Student: The target is a DUF4402 domain-containing protein from Flavobacterium.

Target sequence: MKKTTLLKILFLAVFSNILGAQGIVKATARSTASATIVTPIKIAKNSDLNFGTFVAKGGVGNVVLGAGNTGSRKGSSNITMASESEKVAAAVFTVTGQGDAAYSITFLTNDILVYNGSESMVVDEFTTSASKVLSDGMEIVYLGATVHVSAVQAVGAYTNLGSGIEVVVNYN

Starting nanobody, numbered sequentially along the chain: EVQLVESGGGQVETGGSLRLSCQASGSISSIYYMAWFRQRPGKEREFVATIRIKGGSTTYGSSVKGRFTISRDNAKSTVYLQMNSLKPEDTAVYYCYAIMRGSGSWGQGTQVTVSS

In silico complex, binder last:
Amino acid sequence: MKKTTLLKILFLAVFSNILGAQGIVKATARSTASATIVTPIKIAKNSDLNFGTFVAKGGVGNVVLGAGNTGSRKGSSNITMASESEKVAAAVFTVTGQGDAAYSITFLTNDILVYNGSESMVVDEFTTSASKVLSDGMEIVYLGATVHVSAVQAVGAYTNLGSGIEVVVNYN
Amino acid sequence: EVQLVESGGGQVETGGSLRLSCQASGSISSIYYMAWFRQRPGKEREFVATIRIKGGSTTYGSSVKGRFTISRDNAKSTVYLQMNSLKPEDTAVYYCYAIMRGSGSWGQGTQVTVSS
């Protein structure tokens, strides 16, 4: 047997051990990644706000329409509500989105005007029934307001000329 | 107790421009909206434009949209009506109107005459 052959085998074994220590020239780290896609939040009008019919008996007054499905309204002392047959209603909207997500609801302005020719009334003090939390991706929202009547308000039908009450919803 | 003074009316040829001004005084903090109305010969007073004092949102009558612009200078308590591309049918007395909760105040009016 050649002693040089045994020395070559031993030398190769040592080199193999040195080559196995490559950890010094390489470092590794890990990160996780995540993403979430949600249902877009939307709002749609189901029906319009309607204060119904009332009589103003002089003096400045108002009518408050509640944010509910019953069409409840309350007039100042100089206002007489016409008994029924009218379409008193809060505005109704449907909010749709993700599961039970929380959301915000805001008005773009806090008042609007309604007109009959050159006559006008301010509508303000908007209220909502919004819980601001969706239930199974949805909520029905009622919207109430207050209309202000002047001391000498012309009789007739009043409606808005612009975009009306504009409502915006967003996820929190 | 809001007083309004209009100015800037006059005569102009078809296609011309005028700028009306309305300065408010008195209880001006109670004003929600300022508006322009006009009364054409033989017609009832009609809506022209309105501006919300807080926030500045505007609404226009269909016959003037795209030609007229309402604007405000709250520091001067003044609103303006820029009238471009004037037509003979724009001939009217133009009134400024201040809108408060349950009340309103009219200005005296200013004559605009658009000749052919």

All structures and outcomes here are computed, and none is measured.

What does Y32H do in the nanobody's CDR1?

Tutor: It comes out far behind in the prediction. Tyr32 packs against the target's Asp111 and Val122 and hydrogen-bonds to its Asp124, while the histidine design has no reliable placement. A smaller, more polar ring may cover Val122 poorly.

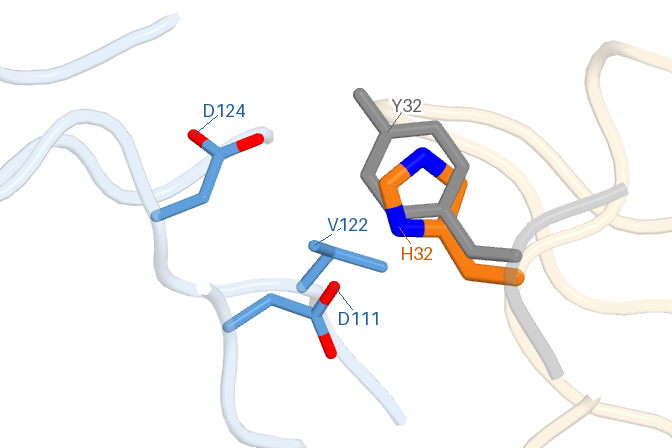
Y32H near the target's Asp111, Val122 and Asp124, with the old side chain gray, the new one orange and target residues blue. These views use one predicted model apiece and draw its polar contacts as dashes; the text counts only contacts that most of the models share.

Student: What about Y32D/Y33R?

Tutor: The modelled interface deteriorates sharply, leaving no trustworthy pose. Tyr33, also in CDR1, hydrogen-bonds to the side chain and backbone of the target's Asp111 and packs on its Ile112 and Leu113. Arginine may fit that spot badly, and Asp32 would bring negative charge near the target's acids. Either could be responsible.

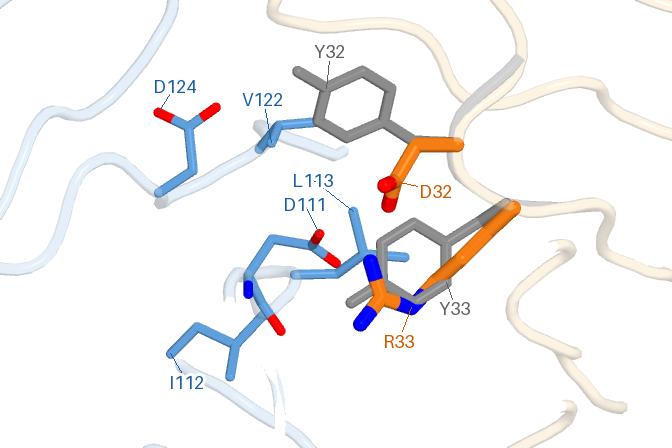
Y32D/Y33R laid onto the reference pose, near the target's Asp111, Leu113, Val122 and Asp124.

Student: And Y33R/S57G?

Tutor: That is expected to reduce affinity greatly, and the binding mode is uncertain. Ser57 in CDR2 makes no consistent contact, so suspicion falls on losing Tyr33, though glycine could also loosen its loop.

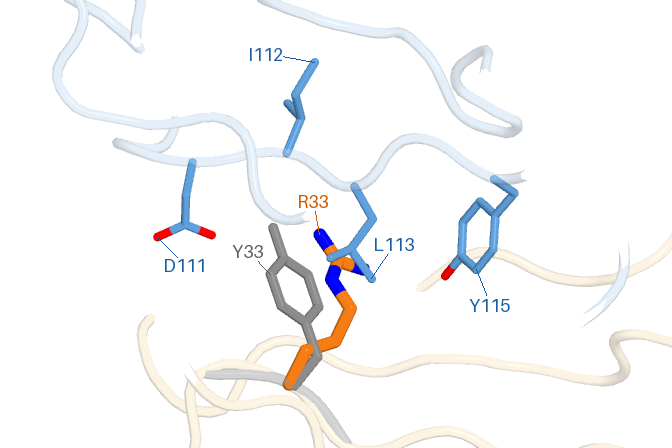
Y33R laid onto the reference pose, near the target's Asp111, Ile112 and Leu113.

Student: How does R101W fare in CDR3?

Tutor: It is inferior by the score, with no dependable pose. Arg101 forms salt bridges to the target's Asp124 and Glu125 and rests against its His148. Tryptophan offers packing surface, but lacks the positive charge this acidic patch probably favors.

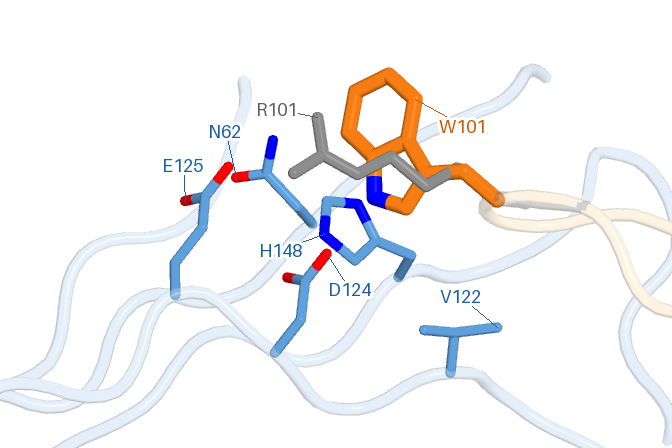
R101W laid onto the reference pose, near the target's Asp124, Glu125 and His148.

Student: What happens with T59I in CDR2?

Tutor: The modelled interface improves, and this becomes the reference. Thr59 packs on the target's Leu161, and isoleucine extends that contact to Gly162. A larger, nonpolar side chain plausibly suits the leucine surface better. Elsewhere, the binder's Arg101 gains a hydrogen bond to the target's His148.

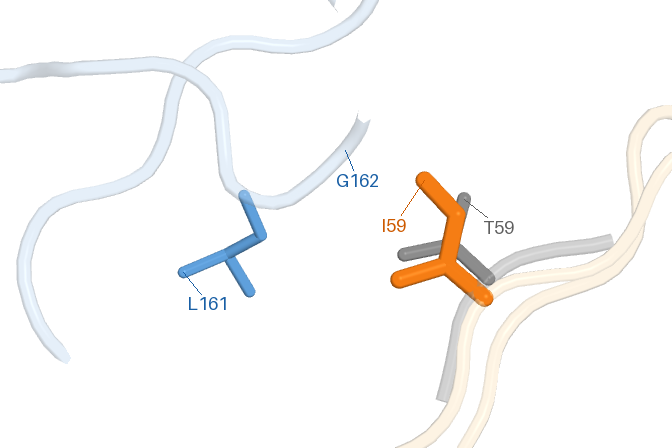
T59I beside the target's Leu161 and Gly162.

Student: What does Y33L/G102N do on top of that?

Tutor: It is computed to be very unfavorable, with no settled pose. Leucine cannot make Tyr33's hydrogen bonds to the target's Asp111. Gly102 in CDR3 only grazes the target's Val60 and the stretch from His148 to Ala151, and asparagine might crowd them.

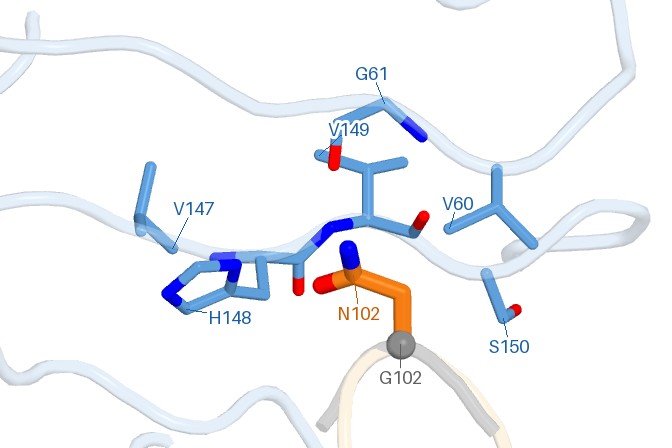
G102N laid onto the reference pose, near the target's Val60, His148, Val149 and Ser150.

Student: And Y32L/Y97V/G102A?

Tutor: This design comes out ahead in the prediction, so all three swaps enter the reference. Leu32 keeps the packing on the target's Val122 but gives up the Asp111 contact and the Asp124 hydrogen bond, suggesting that nonpolar contact matters more there. Val97 in CDR3 loses tyrosine's faint touch on the target's Ser118 and Ser120, and Ala102 grazes the same residues as glycine. The contacts don't explain the gain, and no single swap can be credited.

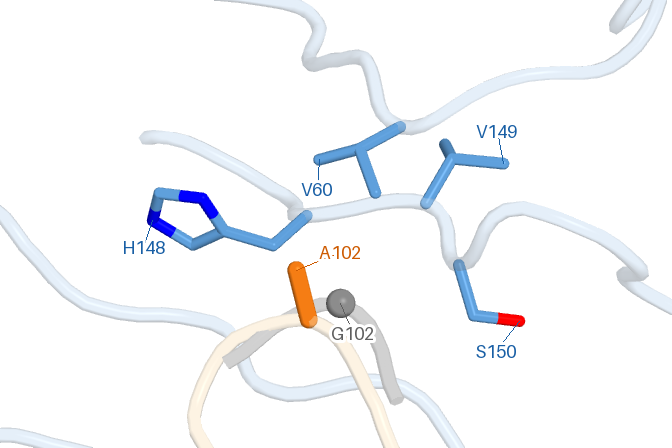
G102A near the target's Val60, His148, Val149 and Ser150.

Student: How about R101T/A102Y?

Tutor: It is far inferior by the score, and its placement is unreliable. Threonine cannot reproduce Arg101's salt bridge to the target's Asp124 and may be too short to reach His148. Tyrosine also adds considerable bulk where Ala102 lies close to the target.

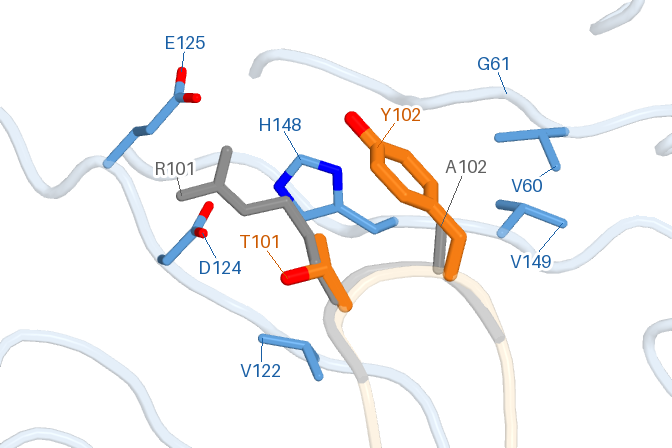
R101T/A102Y near the target's Val60, Asp124, Glu125 and His148.

Student: What does L32E/Y33F give?

Tutor: A large expected reduction in affinity, without a credible pose. Glutamate puts a charge where Leu32 meets the target's nonpolar Val122. Phenylalanine keeps Tyr33's ring but drops its hydroxyl, so both swaps remove something potentially useful.

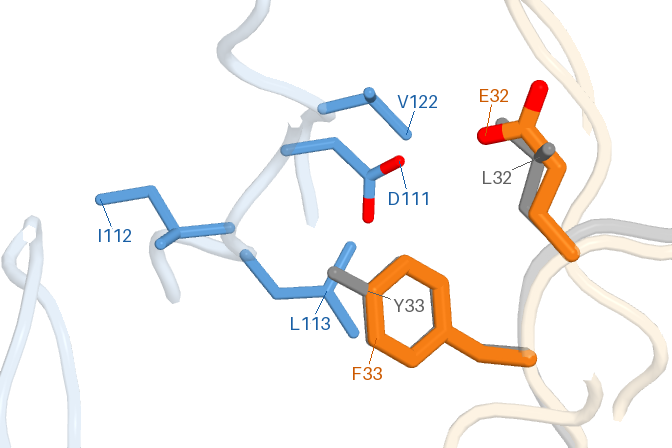
L32E/Y33F laid onto the reference pose, near the target's Asp111, Ile112, Leu113 and Val122.

Student: And R101Y/A102L?

Tutor: The modelled interface deteriorates greatly. Tyr101 packs on the target's Val122 and His148 and hydrogen-bonds to Asp124 and His148, while Leu102 packs on its Val60 and His148. But the salt bridge is gone, the binder's Tyr33 loses the target's Ile112, and its framework Phe47 loses the target's Tyr115. The added bulk may shift the nanobody, buying local contacts at the expense of others.

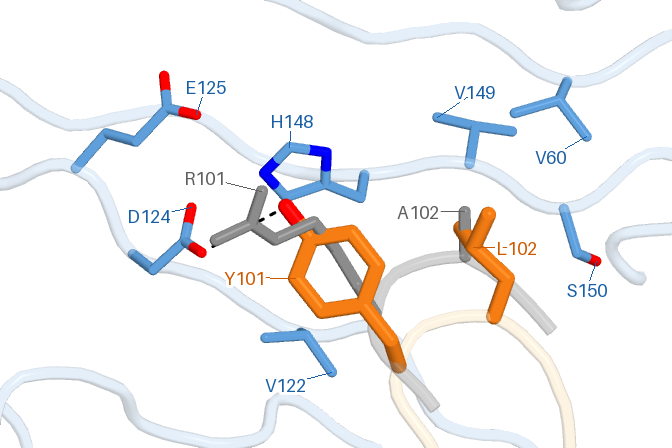
R101Y/A102L near the target's Val60, Val122, Asp124 and His148.

Student: What about Y33N/A102G?

Tutor: It falls far behind in the prediction, with no clear binding mode. Asparagine can hydrogen-bond, but lacks Tyr33's reach and its ring for packing on the target's Ile112 and Leu113. Earlier references had Gly102, so position 33 is the likelier cause.

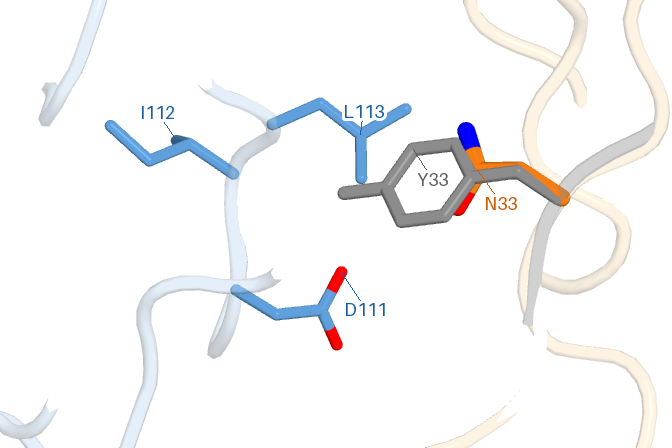
Y33N laid onto the reference pose, near the target's Asp111, Ile112 and Leu113.

Student: How does Y33F/T50V/I99V do?

Tutor: It is computed to be strongly unfavorable, and the pose is doubtful. Besides removing Tyr33's hydroxyl, it shortens Ile99, a CDR3 residue packed on the target's Leu113. It also takes the hydroxyl from CDR2's Thr50, which brushes the target's Leu113 and Tyr115. These effects can't be separated here.

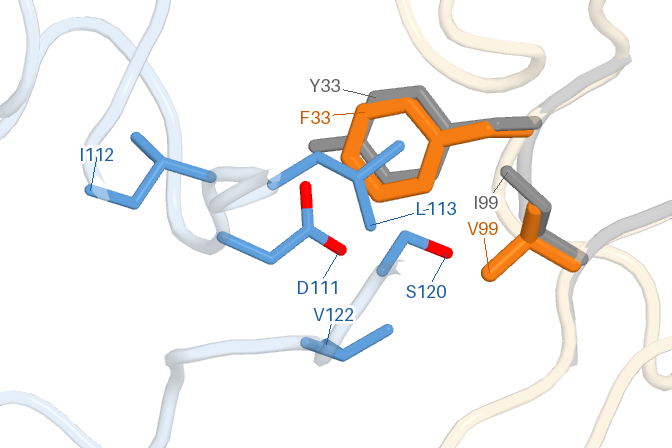
Y33F and I99V near the target's Asp111, Ile112, Leu113 and Val122.

Student: And L32D/Y33D/A102G?

Tutor: The design is much inferior by the score and finds no convincing pose. Short, acidic side chains replace the CDR1 residues that cover the target's Val122, Ile112 and Leu113, and its Asp111 may repel them. The return to Gly102 probably matters less.

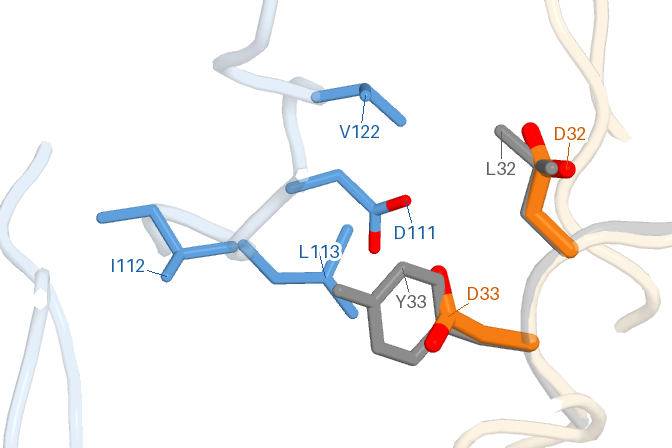
L32D and Y33D laid onto the reference pose, near the target's Asp111, Ile112, Leu113 and Val122.

Student: What comes of R52H/S103T?

Tutor: It is expected to reduce affinity sharply, with the placement again uncertain. Arg52 in CDR2 packs on the target's Thr109 and forms a salt bridge to its Asp111, which a shorter, mostly neutral histidine is unlikely to keep. Ser103 in CDR3 only skims the target's Ser150, so I suspect the arginine swap more.

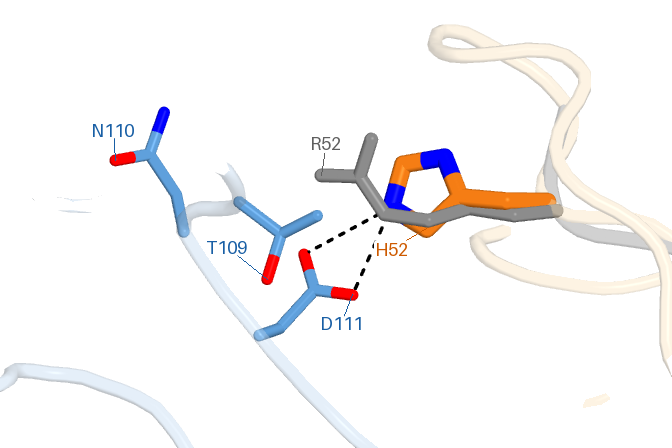
R52H near the target's Thr109, Asn110 and Asp111.

Student: What about I59L/R101K?

Tutor: It is computed to be favorable, and both swaps join the reference. Leu59 still packs on the target's Leu161 and Gly162, and Lys101 retains the salt bridge to Asp124 and the packing on His148. The binder's Ala102 now packs on the target's Val60. Preserving the chemistry while adjusting the shape may allow a closer fit, though either swap could be the source.

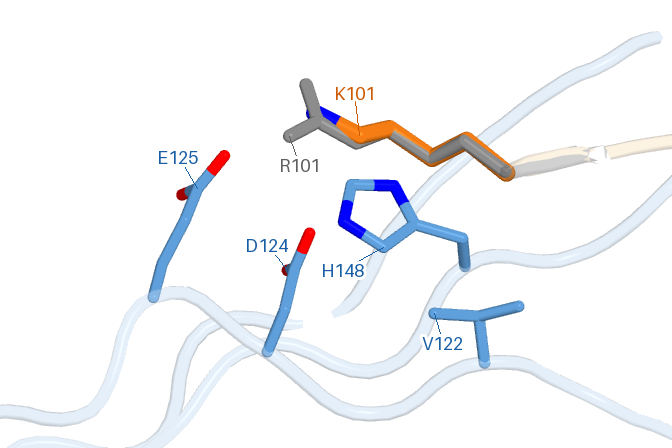
R101K near the target's Val122, Asp124, Glu125 and His148.

Student: And Y33F alone?

Tutor: The modelled interface deteriorates severely, and no reliable pose remains. Only the hydroxyl is removed, so Tyr33's hydrogen bonding to the target's Asp111 appears crucial. This loss could also account for the earlier Phe33 outcomes.

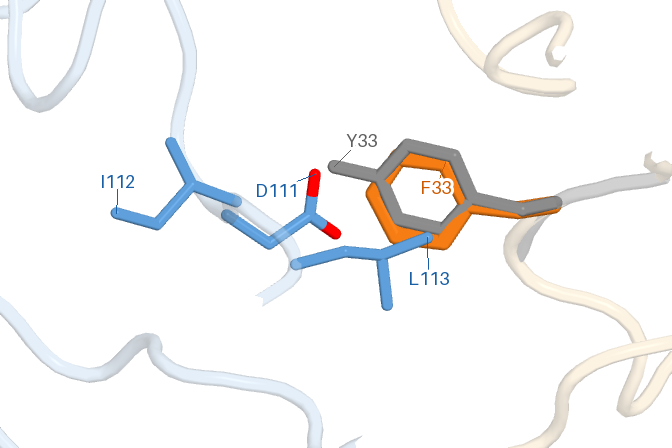
Y33F near the target's Asp111, Ile112 and Leu113.

Student: Which design is best overall, and what does this target want?

Tutor: The best carries Y32L/T59L/Y97V/R101K/G102A. It comes out far ahead of the start in the prediction, although its modelled interface is only moderately confident.

Final sequence: EVQLVESGGGQVETGGSLRLSCQASGSISSILYMAWFRQRPGKEREFVATIRIKGGSTLYGSSVKGRFTISRDNAKSTVYLQMNSLKPEDTAVYYCVAIMKASGSWGQGTQVTVSS

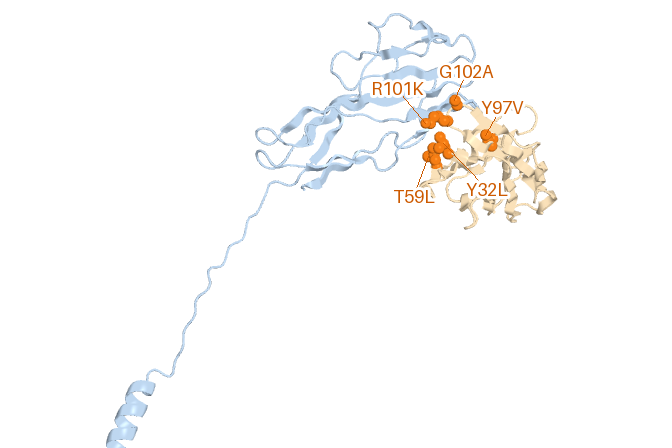
The final complex, with the target pale blue, the binder pale orange and side chains that differ from the start as orange spheres.

Tutor: The predictions favor Tyr33 most clearly, with its hydroxyl at the target's Asp111 and its ring on Ile112 and Leu113. They also favor long, positive side chains facing the target's acids: lysine or arginine at binder position 101 for Asp124 and, less firmly established, Arg52 for Asp111.

Nonpolar residues suit the surrounding patches, with leucine or isoleucine at binder position 59 against the target's Leu161, Leu32 against its Val122, and a small Ala102 beside its Val60. The binder's Ile99 rests on the target's Leu113, and framework residues Phe37, Arg45, Phe47 and Trp106 together cover its Tyr115, Ser118 and Leu161, though none of these is tested alone.

The predictions argue against replacing Tyr33, putting histidine at 32 or losing the charge at 101. Acids in CDR1 and bulky residues at 102 also look best avoided, although that evidence comes only from combined swaps.